# A nanobody against a DUF503 domain-containing protein

This site on a DUF503 domain-containing protein mixes glutamate-rich strands and a neighboring helix with exposed hydrophobic side chains. A binder has to cover the nonpolar patches while satisfying the charges and backbone groups between them. The structures and binding changes described here are a computational model's predictions, not observations.

Target sequence: MVVGILTLELLLAGAESLKDKRKVLKSLLERLKHRFNISVAEVGRQDNWKYSTVGISAVSGDMSYMQNILDSVVRFVENHNGVEVISVEKELL

Starting nanobody: QVQLVESGGGLVQAEGSLRLSCLVSGDVSSKSNMGWYRQAPGKQREFVARILNLGYTKYADSVRGRFTISKDNSKKTLYLQMGSLQPEDTAVYYCRLRTFEEYWGQGTQVTVSS

Numbering is sequential along each chain, not an antibody scheme. All mutations are in the nanobody, and each mutant is built on and compared with the reference, the best design so far.

## CDR2 along the strand and helix

N53K changes a CDR2 asparagine that lies against target S87 and hydrogen-bonds to the backbone of target V88. In this mutant, the predicted interaction is weakened. The lysine forms a salt bridge with target E89, which apparently does not repay the lost backbone bond.

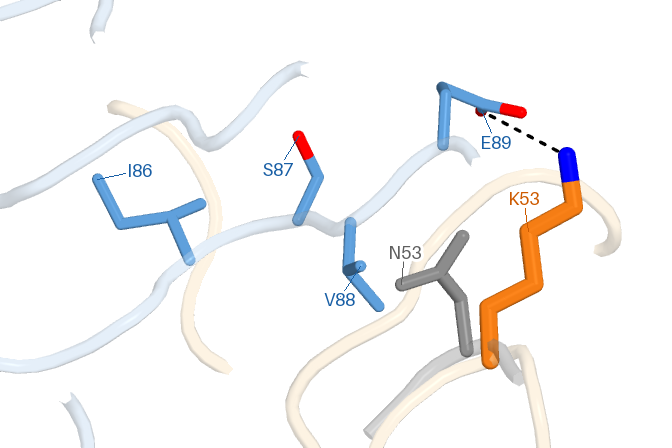
N53K near target S87, V88 and E89, with the old side chain gray, the new one orange and target residues blue. The close-ups each come from a single predicted structure, whose polar contacts are dashed; the discussion ignores those that don't recur across predictions.

T57M replaces a CDR2 threonine that only grazes target R75. By the model's reckoning, this mutant binds about as well as the reference, which stays. The methionine finds no lasting contact, so probably little is at stake here.

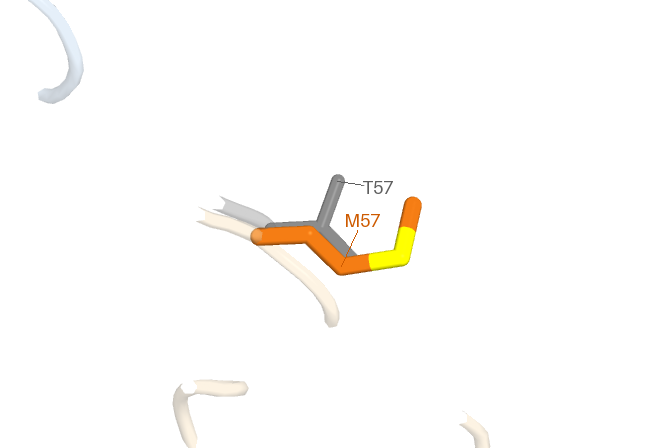
T57M, with no target residue close enough to draw.

N53Y and Y56V come together in CDR2. N53 holds the target's V88 backbone, while Y56 hydrogen-bonds to target D71 and rests on D71, V74 and V88. For this pair, the computed verdict is strongly unfavorable. The model cannot place the mutant reliably. Crowding at 53 or loss of the ring at 56 could each be responsible.

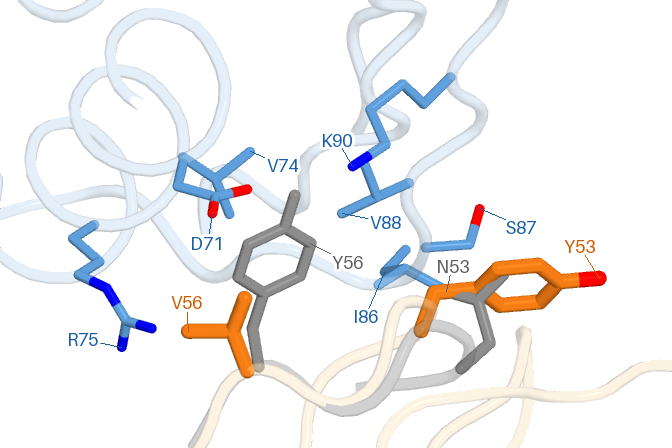
N53Y and Y56V laid onto the earlier pose, near target D71, V74, S87 and V88.

## The three loops across the sheet

F100K removes a CDR3 ring that sits against target R45, Y51 and I86, at a position whose backbone hydrogen-bonds to Y51. With F100K, the nanobody is expected to bind less avidly. The lysine loses these contacts and brings a positive charge near target R45, likely adding repulsion.

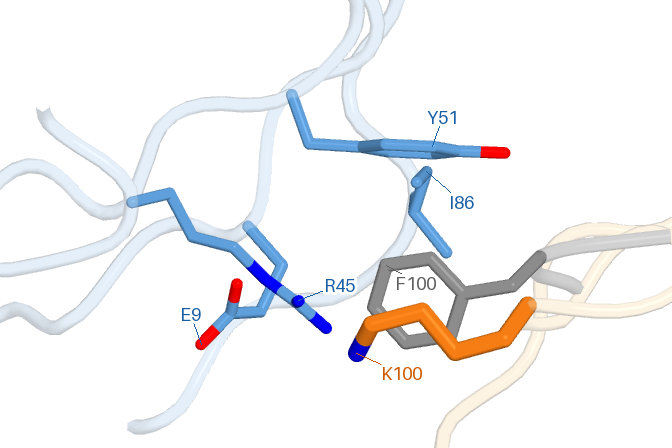
F100K among target E9, R45, Y51 and I86.

N33R alters a CDR1 residue that hydrogen-bonds to target E84 and the V85 backbone, and pairs backbone to backbone with target I86. Here predicted binding suffers. The arginine keeps the backbone bonds and adds salt bridges to target E78 and E84, but nanobody L52 and K58 lose contacts with E78. It may crowd glutamates that nanobody R50 already serves.

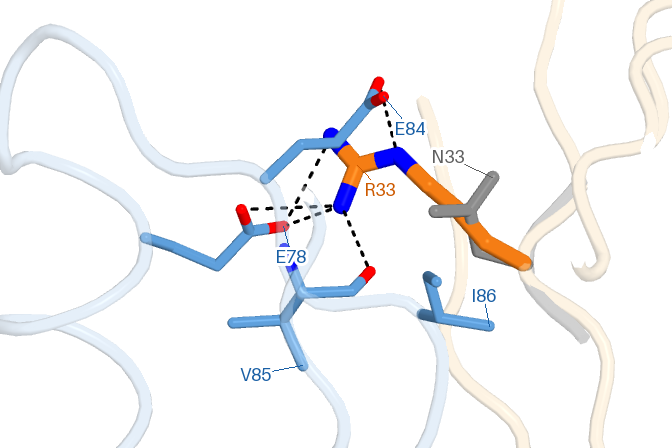
N33R beside target E78, E84, V85 and I86.

L52Y and R98Q are paired. In CDR2, L52 lies on target E78 and V85; in CDR3, R98 touches target L11 and hydrogen-bonds to target Y51. In this mutant, the modelled interaction is strengthened, and it becomes the reference. Y52 keeps the leucine's partners, and Q98 keeps L11 but not the hydrogen bond. Nanobody K31, N53 and K58 gain packing on target E9, V88 and E78, respectively. The loops may settle better, though neither mutation can be credited alone.

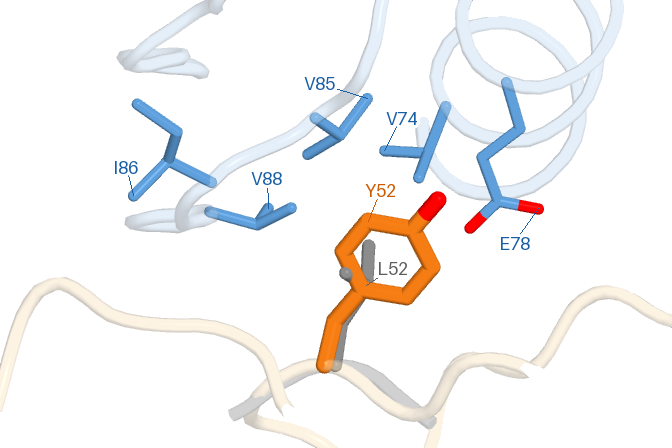
L52Y near target V74, E78, V85 and V88.

## Around target E84 and I86

R50M replaces a CDR2 arginine that leans on target E84 and forms a salt bridge with it. The model rates this mutant a far weaker binder than the reference. No dependable pose emerges, plausibly because methionine cannot compensate the carboxylate.

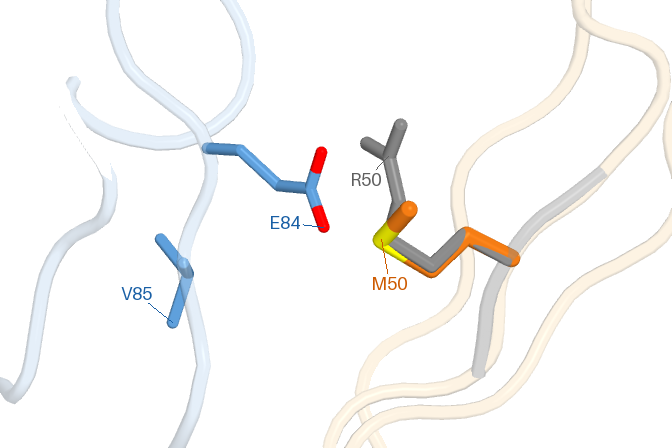
R50M laid onto the earlier pose, beside target E84 and V85.

T99W enlarges a CDR3 residue that just brushes target Y51 and I86. Looking at T99W, the predicted verdict is heavily unfavorable. The docking becomes uncertain. So light a contact does not explain this, but the indole may disturb the loop's shape.

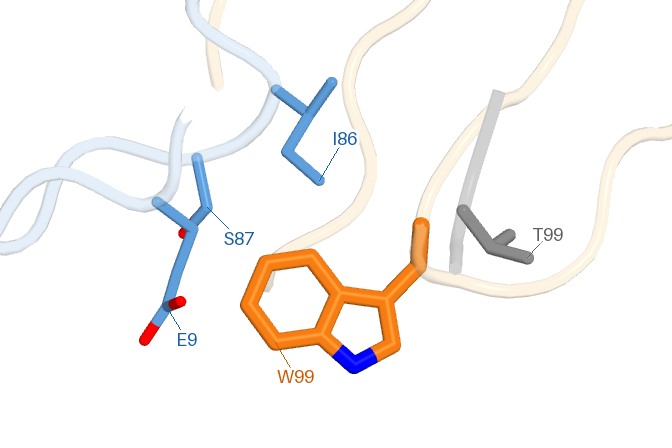
T99W near target E9, I86 and S87.

R96Y changes the CDR3 arginine that makes another salt bridge with target E84. With R96Y, the nanobody may well bind much less avidly, as modelled. The complex has no trustworthy arrangement, suggesting that a neutral ring cannot stand in for the charge.

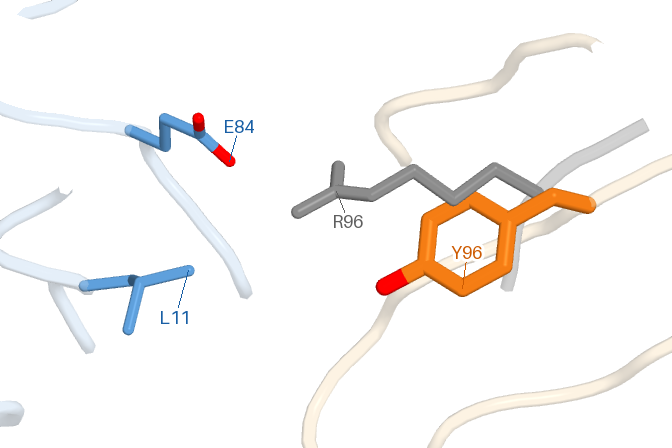
R96Y near target L11 and E84.

## CDR2 and CDR3 on the flanks

N53D alters the asparagine that now both touches target V88 and hydrogen-bonds to its backbone. Predicted binding is essentially unaffected, and the mutation is not kept. The similarly shaped aspartate loses the packing but retains the hydrogen bond that lysine lost, so that bond seems to matter more.

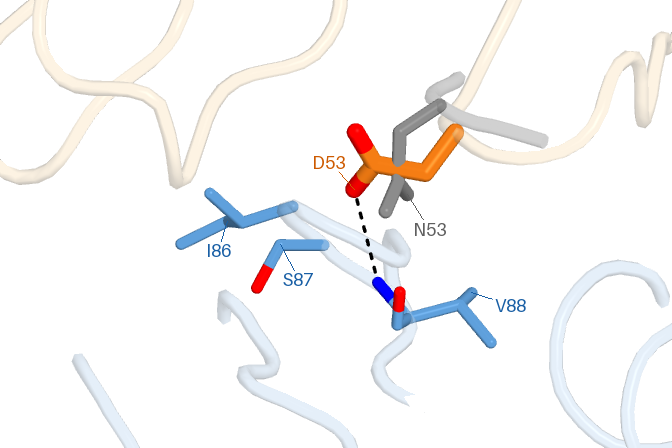
N53D beside target I86, S87 and V88.

T99V swaps a hydroxyl for a methyl on the threonine at the fringe of target Y51 and I86. In this mutant, the computed interaction is greatly weakened. No convincing pose is found. Since valine matches threonine in size, bulk cannot be the whole story; the hydroxyl may help organize CDR3.

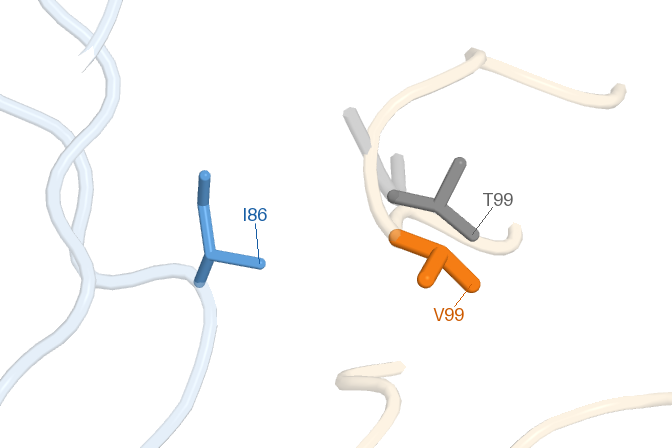
T99V near target I86.

T57N changes a threonine that now skims target E78. By the model's reckoning, the mutant is about as good as the reference, which stands. Nanobody L54 picks up target K90, but N57 makes no persistent contact, again suggesting a peripheral position.

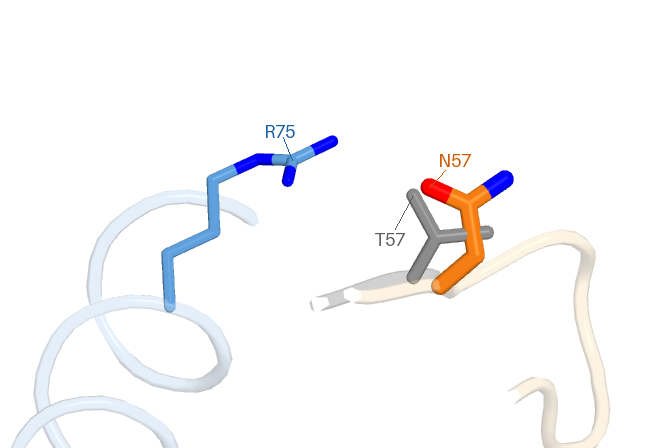
T57N near target R75.

F100L shrinks the ring that now lies against target E9, R45, Y51 and I86. For F100L, the modelled verdict is strongly unfavorable. Leucine keeps R45 and Y51 but misses E9 and I86, and nanobody K31 loses its salt bridge to E9. The site appears to need a broad, flat ring, beyond mere hydrophobicity.

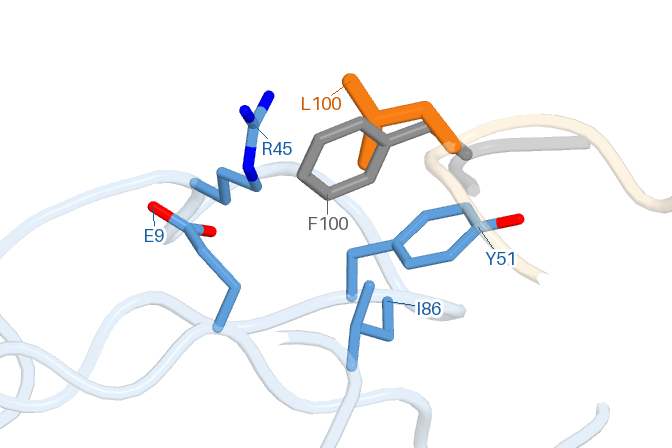
F100L among target E9, R45, Y51 and I86.

## CDR1 and the approach to the helix

S29P changes a CDR1 serine with no regular target contact. With S29P, the nanobody is predicted to bind more avidly, and this becomes the reference. The proline also stays clear of the target, while nanobody L54 gains contact with target K90. The contacts explain little; proline may stiffen CDR1 in a useful shape.

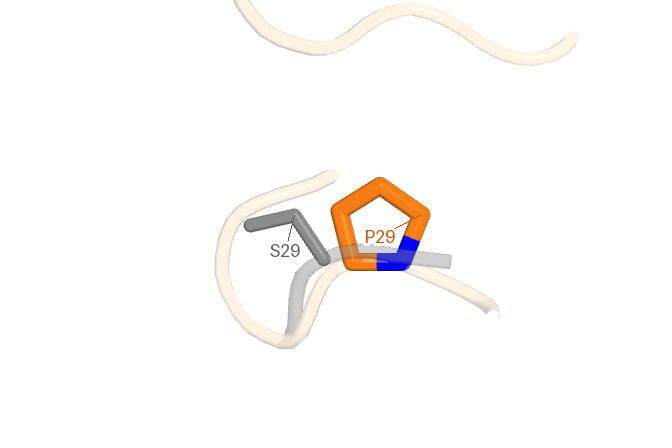
S29P, with no target residue near enough to draw.

Y52L restores the original leucine where tyrosine rests on target E78 and V85. Computed binding improves, and the mutant is the new reference. Leucine keeps both partners, although nanobody N53 and Y56 lose packing on target V88 and L54 leaves target K90. The contacts do not account for the gain. It hints that R98Q drove the earlier paired improvement, though S29P has since changed the background.

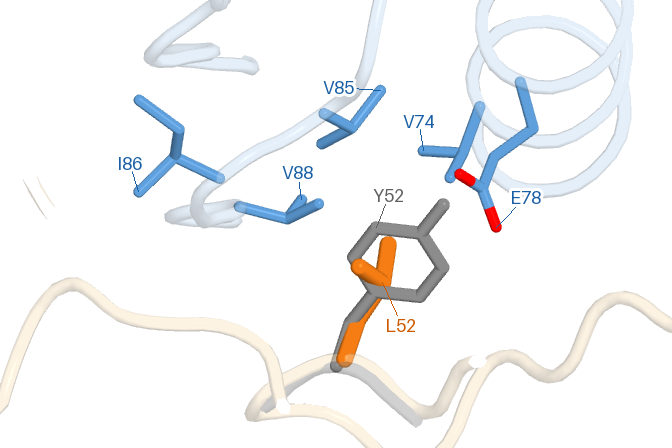
Y52L near target V74, E78, V85 and V88.

## CDR1 and CDR3 beside the strand

T99S trims a methyl from the threonine bordering target Y51 and I86. In this mutant, the predicted interaction is preserved, and the reference stays. Serine makes the same faint contacts. Set against valine and tryptophan, this supports a need for a small hydroxyl-bearing side chain.

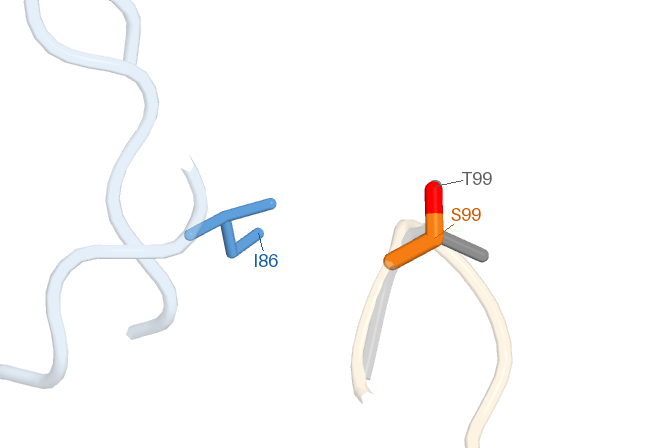
T99S near target I86.

S32Y joins T99S. In CDR1, S32 only grazes target I86 and S87, as T99 does Y51 and I86. The model judges this mutant about equal to the reference, and neither mutation is kept. Both contacts remain marginal, so the new ring probably finds little to cover.

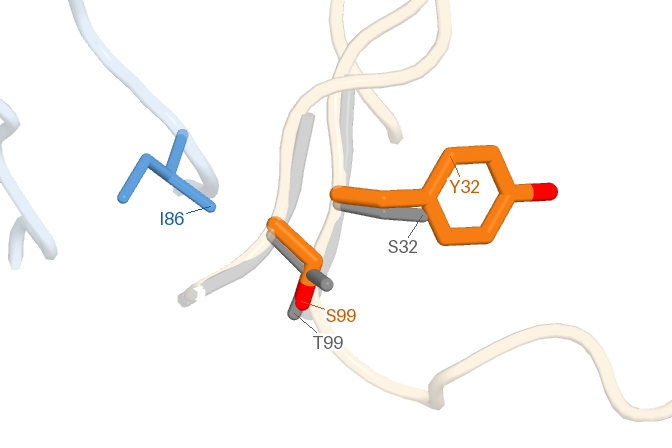
S32Y and T99S near target I86.

R96I removes the CDR3 salt bridge partner of target E84. Looking at R96I, the predicted verdict is sharply unfavorable. As with tyrosine, the model finds no reliable placement, and the missing positive charge is the likely common cause.

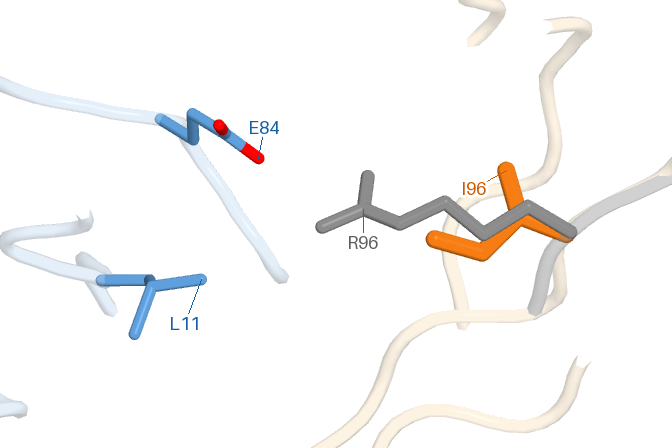
R96I near target L11 and E84.

N33L replaces the amide that hydrogen-bonds to target E84 and the V85 backbone, at a residue that also pairs with and packs against target I86. With N33L, the nanobody is expected to bind far less avidly. The I86 pairing survives, but the other two hydrogen bonds vanish, and nanobody K31 shifts from target E9 and S87 to E89. Together with N33R, this suggests that the spot needs a compact polar group.

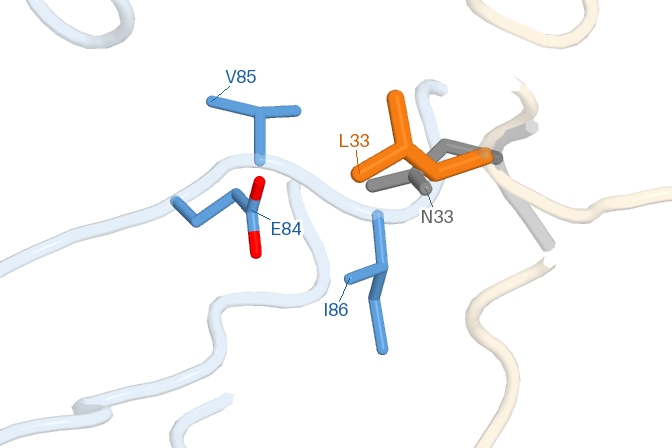
N33L beside target E84, V85 and I86.

## What the target wants

The best design overall carries S29P and R98Q, with leucine back at 52. It has a confidently modelled interface and is predicted to bind far better than the start.

Final nanobody: QVQLVESGGGLVQAEGSLRLSCLVSGDVPSKSNMGWYRQAPGKQREFVARILNLGYTKYADSVRGRFTISKDNSKKTLYLQMGSLQPEDTAVYYCRLQTFEEYWGQGTQVTVSS

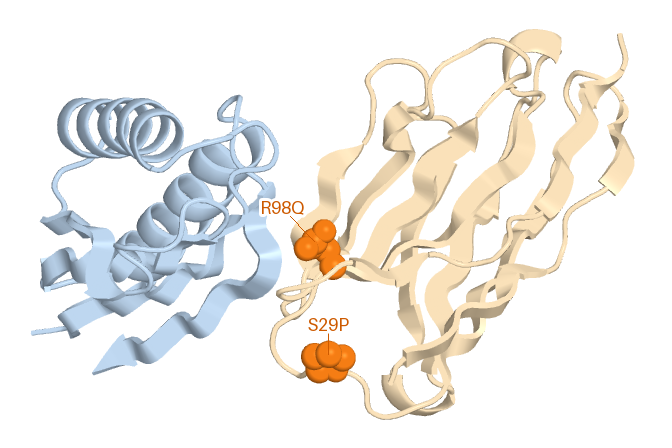
The final complex, with the target pale blue, the nanobody pale orange and side chains that differ from the start as orange spheres.

The predictions favor a polar core around target E84, with arginines at nanobody positions 50 and 96 and a compact asparagine at 33 that also holds the target's backbone. Position 53 suits asparagine or aspartate, bonded to the backbone of target V88. Position 100 favors phenylalanine, spanning target E9, R45, Y51 and I86. Leucine at 52 covers target E78 and V85, and Y56 meets the target helix at D71, though it is never mutated alone.

In support, the predictions favor proline at nanobody position 29, threonine or serine at 99 and, less certainly, glutamine at 98. Positions 32 and 57 tolerate the changes tried. The model disfavors stripping charge from the partners of target E84, placing a cation near target R45, replacing the polar groups at 33 or 99 with nonpolar ones, and chasing extra salt bridges at the expense of well-fitted hydrogen bonds.